The target was a DUF3299 domain-containing protein from Sphingobacteriaceae, possibly a single domain of a longer chain.

Target sequence: MGILICSITAKSQAQHNPNDKVSSFNWDIIDMVMFKKVNDTTVIPVYSESVQRFENRHFQLTGYMIPMKAGMKQTKFMISTLPINQCYFCGKNGNPIMVIVNAKSPVTFTFKTVTVDGILKLDNGNAFYLPPVYLNDAKLIEQ

The binder was a nanobody (VHH), numbered here sequentially along its chain and not by an antibody scheme.

Starting design: DVQLQASGGGSVQAGGSLRLSCVASQNVSTLLSMGWYRQVPGSQRERVALIIDDDTNYAGSVEGRFTISRDNAKNSIYLQMNNLKPEDSAVYYCRAYLDSYYWGQGTQVTVSS

The two are predicted to dock like this:
């Protein structure tokens, strides 16, 4: 079977947009996070060197908003590679991996993808109930 | 532009092994990430294994049974699949990232009980 080939035109435009490239690769970085089960209610994240080198740096993700509170304005929400209506199919222990966003200013909820830029933080505590990766002081780049 | 060619699928009985190969049209050492994904009809593709530099990650359902590796001299990545189970039956795709995602065509893996 052949390769899935993006059109030469699309590849050229993506190749000239460093933010898009960094954002796409950044989800692969998030996907490298591992987890060690300690007991039935405790799961500790394990961060490889490929993940740790981005801690405390600006980090962009493009994805779907998953609200954590009711209402249209969200200052804390999760971002995911799957839209909210499909995340119900993923289960707690499977994909997608979600990242918690602490926004500097309220972000209006949308079903479209958003791009956020924040400071990457890797929490070392129990990740059983909440994702351990955060984008702090985050700004919306596009909605 | 990266072209990827996956091969090595086939039919095997439960408990068996298969080795998938993916050859890239460019030097695999220049790719930022590479991985294997699989898809059962009616479902979205799911990550099976991912490699960035020397770091690897596996889906929980395959950890300990599958191994991703890279051979820069052959511009290839591999997925060694051991102790195969019927739920591993799927079309397997390799994927690379350089300036965007590039997908290989699928190779069918069928595991019978």
């Amino acid at each position: 079977m052949g390769i899935l080939i993006c059109s030469i035109t699309a590849k050229s435009q993506a190749q000239h947009n460093p933010n898009d490239k960094v954002s796409s690769f950044n989800w692969d970085i998030i996907d490298m996070v591992m987890f060690k089960k300690v007991n039935d209610t405790t799961v500790i994240p394990v961060y490889s060197e490929s993940v740790q080198r981005f801690e405390n740096r600006h980090f962009q993700l493009t994805g779907y908003m998953i609200p954590m509170k009711a209402g249209m304005k969200q200052t804390k929400f999760m971002i995911s590679t799957l839209p909210i209506n499909q995340c119900y199919f993923c289960g707690k222990n499977g994909n997608p991996i979600m990242v918690i966003v602490n926004a500097k200013s309220p972000v209006t909820f949308t079903f479209k993808t958003v791009t956020v830029d924040g400071i990457l933080k890797l929490d070392n505590g129990n990740a059983f109930y909440l994702p351990p990766v955060y984008l702090n002081d985050a700004k919306l780049i596009e909605q | 532009d990266v072209q990827l060619q996956a091969s090595g699928g086939g039919s095997v009985q439960a408990g068996g092994s298969l080795r998938l190969s993916c050859v890239a049209s460019q030097n695999v050492s220049t790719l930022l990430s590479m991985g294997w994904y699989r898809q059962v009809p009616g479902s979205q593709r799911e990550r099976v294994a991912l490699i960035i530099d020397d770091d690897t990650n596996y889906a929980g359902s395959v950890e300990g049974r599958f191994t991703i590796s890279r051979d820069n001299a052959k511009n290839s990545i591999y997925l060694q699949m051991n102790n195969l189970k019927p739920e591993d039956s799927a079309v397997y795709y390799c994927r690379a990232y350089l300036d965007s995602y590039y997908w290989g065509q699928g190779t069918q893996v069928t595991v019978s009980s």

The site on the target included the helical residues Phe25, Asp28, Ile29, Asp31, Met32, Ser50 and Arg53, the loop residues Ser23, Ser24, Val33 and Ser48, and Met34 on a strand. Every structure and effect on binding below was a computed estimate, plausible at best, and nothing was measured.

The first round made the mutation L50H in CDR2 of the starting design, and predicted binding was reduced. The binder's Leu50 had rested against target Asp28 and Met32. Histidine kept those neighbours and reached Asp31 as the binder shifted, but made no hydrogen bond, so a polar ring may have been buried without compensation. The starting design remained the running best.

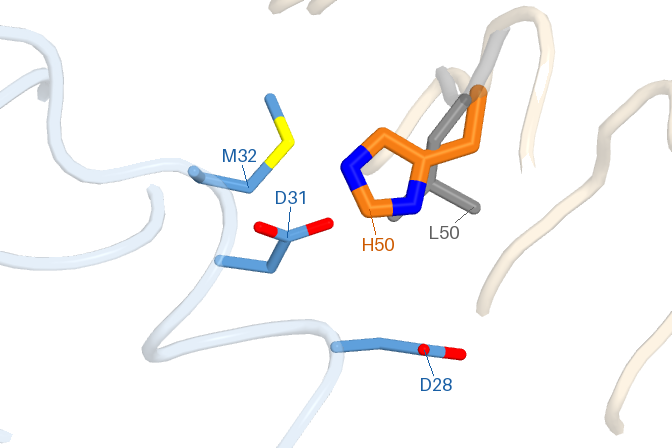
L50H near target Asp28, Asp31 and Met32, with the old binder laid onto the new pose, the old side chain gray, the new one orange and target residues blue. Dashes in these pictures mark polar contacts in a single prediction; the discussion ignores those that don't recur across predictions.

Round 2 combined D55A, N57W, Y97N and Y101N, for a large predicted loss. Binder Asp55 had hydrogen-bonded to target Ser48 and Ser50, and Asn57 to the target backbone from Asp31 to Val33. In CDR3, Tyr97 had covered target Ser24 and Phe25, while Tyr101 bonded to Ser24 and Asp28. With all of these replaced, the binder could not be placed reliably, and no single mutation could be blamed.

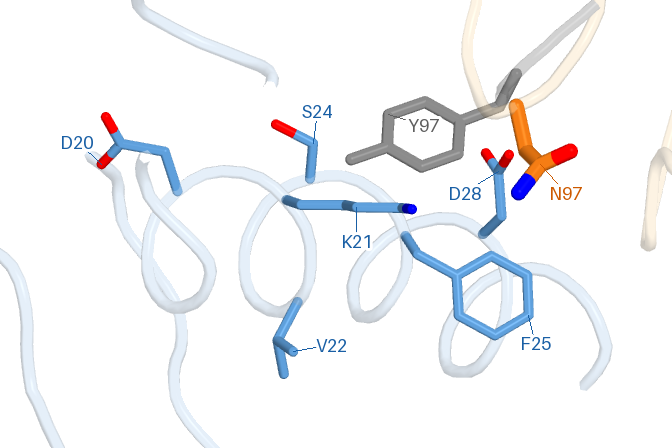
Y97N overlaid on the earlier pose, near target Ser24, Phe25 and Asp28.

With L32S, S33D and Y102R in round 3, the nanobody was predicted to bind far worse. In CDR1, Leu32 and Ser33 had both touched target Phe25, and Ser33 had hydrogen-bonded to target Asp28; binder Tyr102 had no lasting contact. No dependable complex emerged. Losing a hydrophobic side chain and setting one carboxylate beside another were both plausible causes.

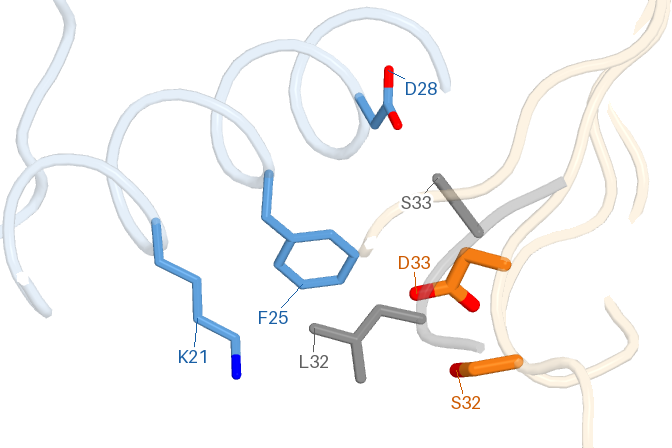
S33D and L32S overlaid on the earlier pose, near target Phe25 and Asp28.

Round 4 changed CDR3 with D99G, Y101L and Y102G, and the modelled interface deteriorated sharply, leaving the binder's position uncertain. Only Tyr101 of these had steadily engaged the target, at Ser24 and Asp28. Leucine lacked its ring and hydroxyl, and the glycines may also have loosened the loop.

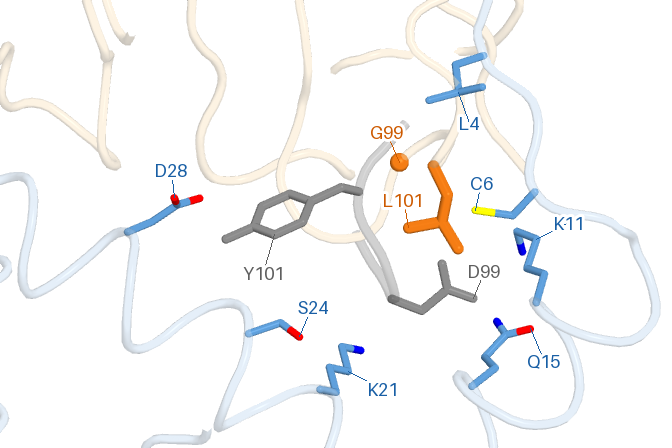
Y101L and D99G overlaid on the earlier pose, with target Lys21, Ser24 and Asp28 among the residues drawn.

In round 5, R95G, Y101F and Y102L greatly reduced predicted binding. Target Asp28 had formed a salt bridge with binder Arg95 and a hydrogen bond with the Tyr101 hydroxyl. The mutations removed both partners at once, and without a trustworthy structure their effects could not be separated.

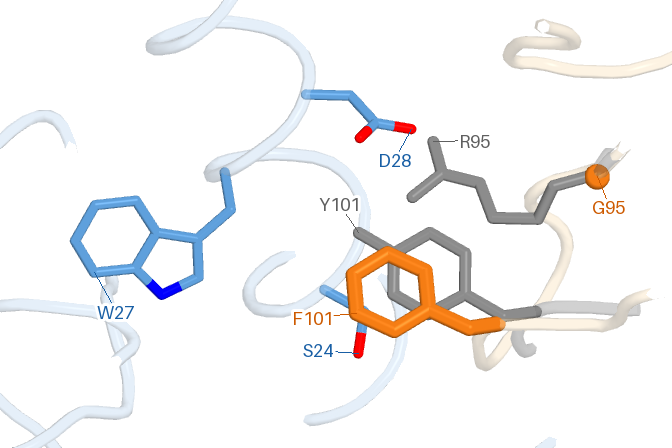
Y101F and R95G overlaid on the earlier pose, near target Ser24, Trp27 and Asp28.

Round 6 tried N57S alone, and predicted binding improved. The shorter CDR2 side chain gave up asparagine's hydrogen bonds to the backbone of target Asp31 and Val33, kept the one to Met32, and gained contact with Met34. The binder shifted, bringing its Arg47 against target Asp31 and its Tyr101 against target Ser23. Serine may have let the surfaces settle together more closely. This variant became the running best.

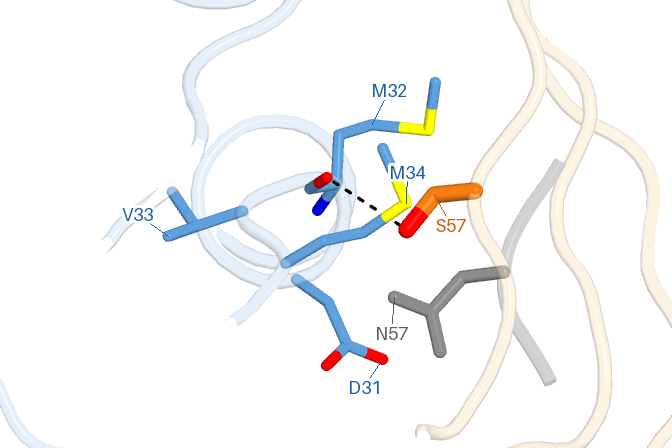
N57S beside target Asp31, Met32, Val33 and Met34.

The single mutation R95N in round 7 brought a large predicted loss, with no convincing placement of the binder. Arg95 had been paired with target Asp28, and asparagine was both shorter and uncharged. This isolated change suggested that the salt bridge was an anchor.

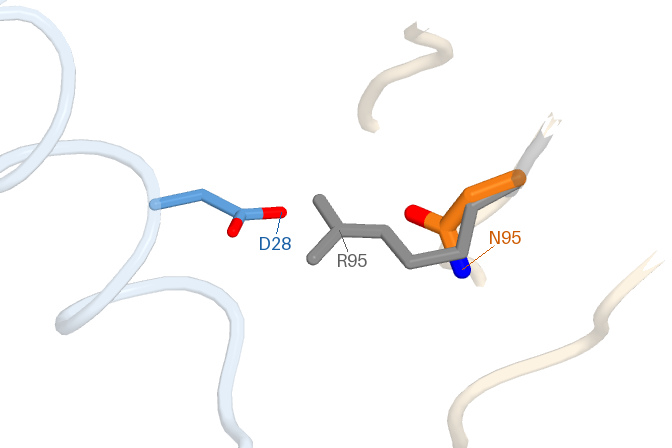
R95N overlaid on the earlier pose, opposite target Asp28.

Round 8 made L50H on the design carrying Ser57, and it was predicted to bind much worse. Leucine had lain against target Asp31 and Met32, whereas histidine touched only Asp28, again without a hydrogen bond. Binder Ile52 also lost target Phe25. A new bond from binder Tyr101 to the Phe25 backbone apparently did not make up for the lost packing.

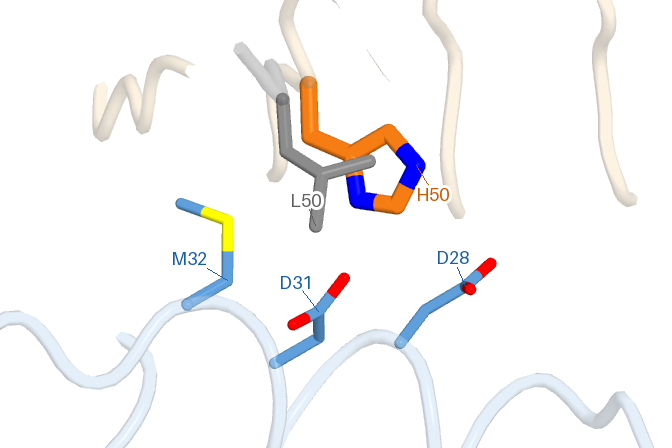
L50H beside target Asp28, Asp31 and Met32.

Round 9 introduced I52Y, D53E, S57K and Y101L, leaving predicted binding essentially unchanged. Binder Tyr52 reached target Phe54 but lost the isoleucine's contacts with Asp28 and Met32. Glu53 kept the salt bridge to target Arg53 and bonded to Ser50, Lys57 formed a salt bridge with target Asp31, and framework Gln44 found new contacts. Against that, Leu101 lost the tyrosine's hydrogen bonds and its contact with target Asp28, and binder Asp55 loosened from target Ser50. Gains and losses seemed to cancel, and the running best stayed as it was.

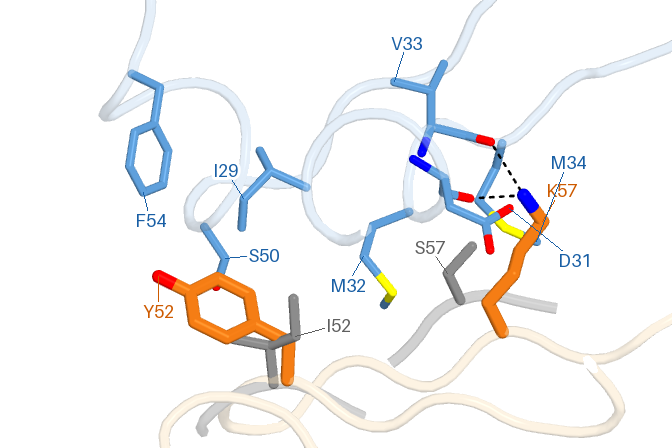
I52Y and S57K among target Ile29, Asp31, Met32, Met34, Ser50 and Phe54.

L31F, D54S, T56P and Y101F together gave a predicted gain in round 10. Binder positions 31 and 54 had no steady contact before or after, and Pro56, like the threonine, only grazed target Met32 and Met34. Phe101 lay across target Ser23, Ser24 and Asp28 without the tyrosine's hydrogen bonds, so the hydroxyl appeared dispensable here. Binder Ile52 traded target Phe25 for Ser50. The contacts did not clearly explain the gain, and all four mutations were carried into the running best.

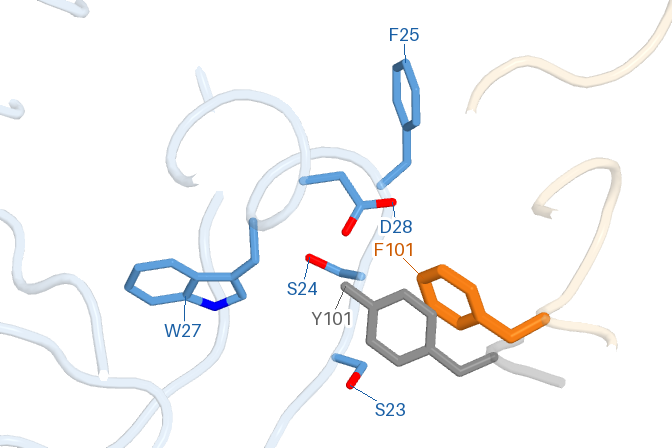
Y101F beside target Ser23, Ser24, Phe25 and Asp28.

Round 11 tested S33K, Y58W, Y97M and F101Y, and predicted binding fell steeply. Binder Ser33 had fitted against target Phe25 while bonding to Asp28, and Tyr97 had also met Phe25; Tyr58 only brushed target Met34. No reliable arrangement was found. Lysine may have been too long despite its complementary charge, but the loss of the ring at position 97 was another candidate.

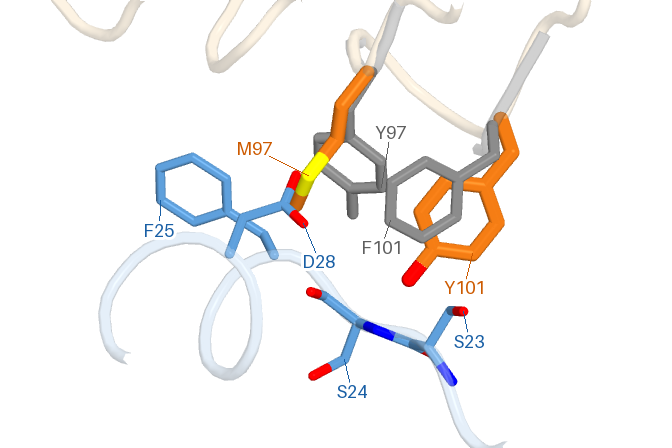
F101Y and Y97M overlaid on the earlier pose, near target Ser23, Ser24, Phe25 and Asp28.

After L32Y, P56K and Y97H in round 12, the modelled interface deteriorated. Binder Tyr32 and His97 both still met target Phe25, and Lys56 stayed peripheral. Nearby, binder Ile52 regained Phe25 but lost Ile29, Ser33 lost Phe25, and Leu50 lost Asp28. The altered rings may have disturbed the fit along this helix.

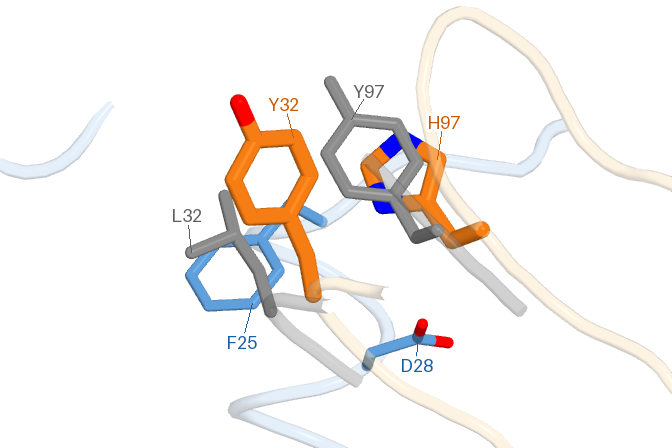
Y97H and L32Y beside target Phe25 and Asp28.

Round 13 paired L32I and I52F with S57V and F101S, and the result was predicted to bind far worse, with no well-defined complex. Binder Leu32 had touched target Phe25, and Ile52 had sat among Asp28, Ile29, Met32 and Ser50. Valine could not supply Ser57's side-chain hydrogen bond, and serine could not cover the surface under Phe101. Any of these changes could have contributed.

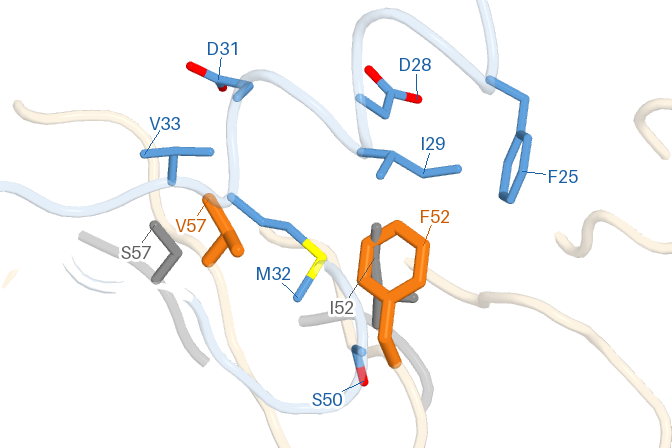
I52F and S57V near target Phe25, Asp28, Ile29, Met32 and Val33.

F101L on its own, in round 14, sharply reduced predicted binding. Where phenylalanine had spanned target Ser23, Ser24 and Asp28, leucine only skimmed Ser23. Across the interface, binder Ile52, Asp55 and Ser57 lost contact with target Ser50, Ser48 and Met34 respectively, though other contacts appeared. The flat ring probably helped seat this design, although leucine had been tolerated alongside the CDR2 changes of round 9.

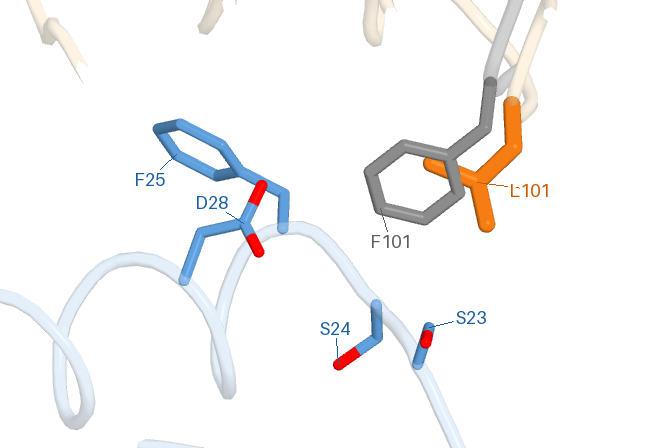
F101L beside target Ser23, Ser24, Phe25 and Asp28.

Round 15 made only Y97L, and the predicted loss was large. Binder Tyr97 had lain against target Phe25, and with leucine there the complex could not be modelled with confidence. Hydrophobicity alone seemed insufficient, pointing to the size and aromatic face of tyrosine.

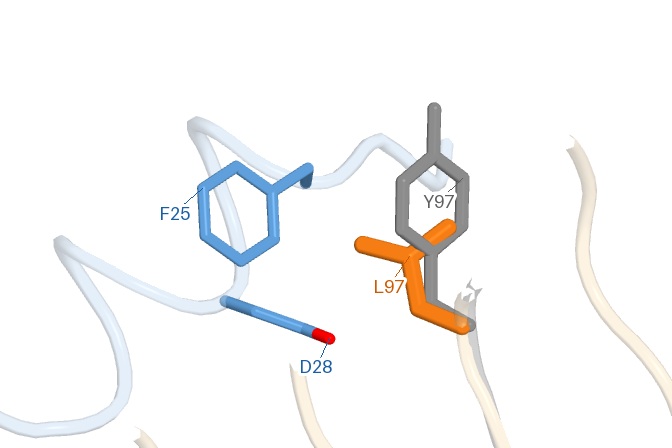
Y97L overlaid on the earlier pose, near target Phe25 and Asp28.

In round 16, L32M, M34S and L50H improved predicted binding. The binder's new Met32 kept the contact with target Phe25, and its position 34 had no steady contact in either form. His50 retained leucine's contacts with target Asp28, Asp31 and Met32 and added a hydrogen bond to the Asp28 backbone. Binder Asp53 also gained target Ser50, and Ser57 bonded to the Asp31 backbone. Histidine now had the polar partner it lacked in rounds 1 and 8, perhaps because its surroundings had changed, but no mutation could be credited alone. All three entered the running best.

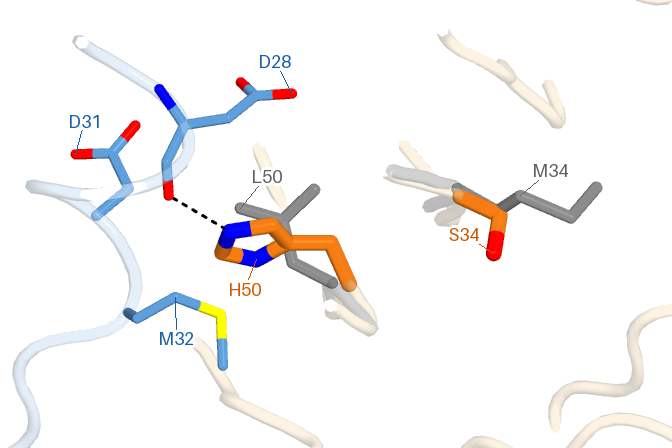
L50H and M34S near target Asp28, Asp31 and Met32.

Round 17 applied D53L, Y97V and F101L, and the modelled interface deteriorated severely, with no credible pose. The mutations removed binder Asp53's salt bridge to target Arg53 along with the rings at positions 97 and 101. Replacing either ring alone had already been costly, so the importance of that salt bridge remained open.

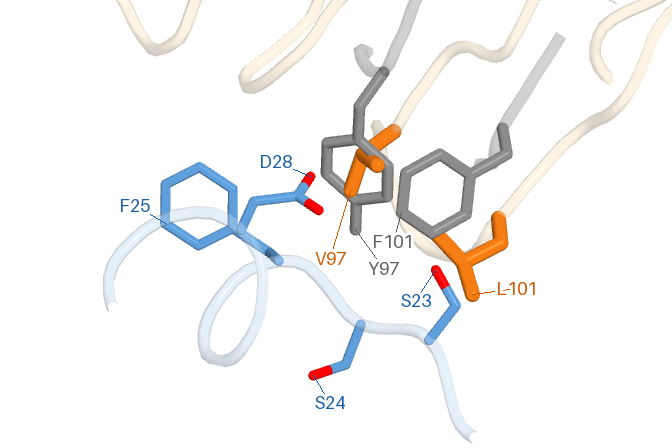
F101L and Y97V near target Ser23, Ser24, Phe25 and Asp28.

Round 18 restored earlier residues with M32L, H50L and F101Y, and this variant was predicted to bind worse. Binder Leu32 still touched target Phe25, and Tyr101 added hydrogen bonds to Ser24, Phe25 and Asp28. However, Leu50 lost histidine's backbone bond and its contact with target Asp31, and binder Ser57 lost its bond to Asp31. The tyrosine's extra bonds did not secure a gain, and the running best was retained.

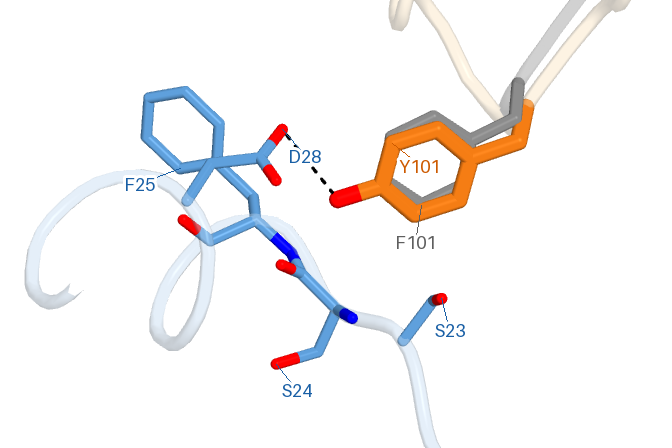
F101Y with target Ser23, Ser24, Phe25 and Asp28.

The best design overall came from round 16, carrying L31F, L32M, M34S, L50H, D54S, T56P, N57S and Y101F. It had a confidently modelled interface and was predicted to bind far better than the start.

Final design: DVQLQASGGGSVQAGGSLRLSCVASQNVSTFMSSGWYRQVPGSQRERVAHIIDSDPSYAGSVEGRFTISRDNAKNSIYLQMNNLKPEDSAVYYCRAYLDSFYWGQGTQVTVSS

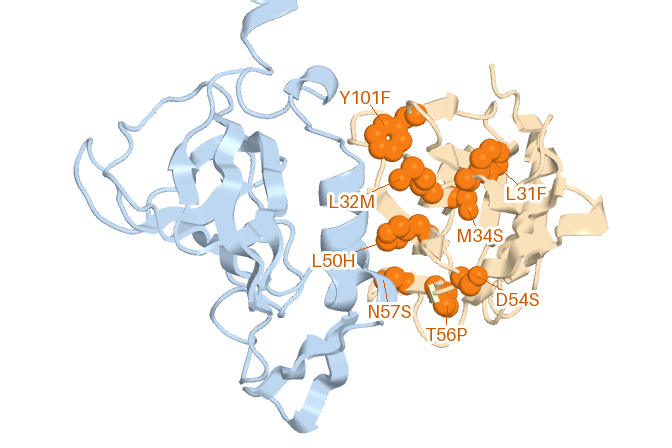
The final complex, with the target pale blue, the binder pale orange and side chains that differ from the start as orange spheres.

The predictions favored a binder organised around target Phe25 and Asp28. Asp28 took a salt bridge from binder Arg95 and a hydrogen bond from the small Ser33. Phe25 was enclosed by the aromatic Tyr97 and the hydrophobic binder residues Met32 and Ile52, while a ring at position 101, phenylalanine in the best design, covered target Ser23, Ser24 and Asp28. In CDR2, a small polar Ser57 suited the backbone around target Met32, and His50 was favored only in a setting where it hydrogen-bonded to the Asp28 backbone. Binder Asp53 and Asp55 met target Arg53 and the Ser48 and Ser50 pair, and framework Gln44, Arg45 and Arg47 reached target Asn17, Lys21 and Asp31, though none of these was tested alone.

The predictions argued most directly against giving up Arg95, putting leucine in place of the rings at 97 or 101, and introducing histidine at 50 without a hydrogen-bond partner. Charged residues at binder position 33 also fared badly, but were tried only in combination. Throughout, a well-fitted side chain seemed to matter more than additional hydrogen bonds.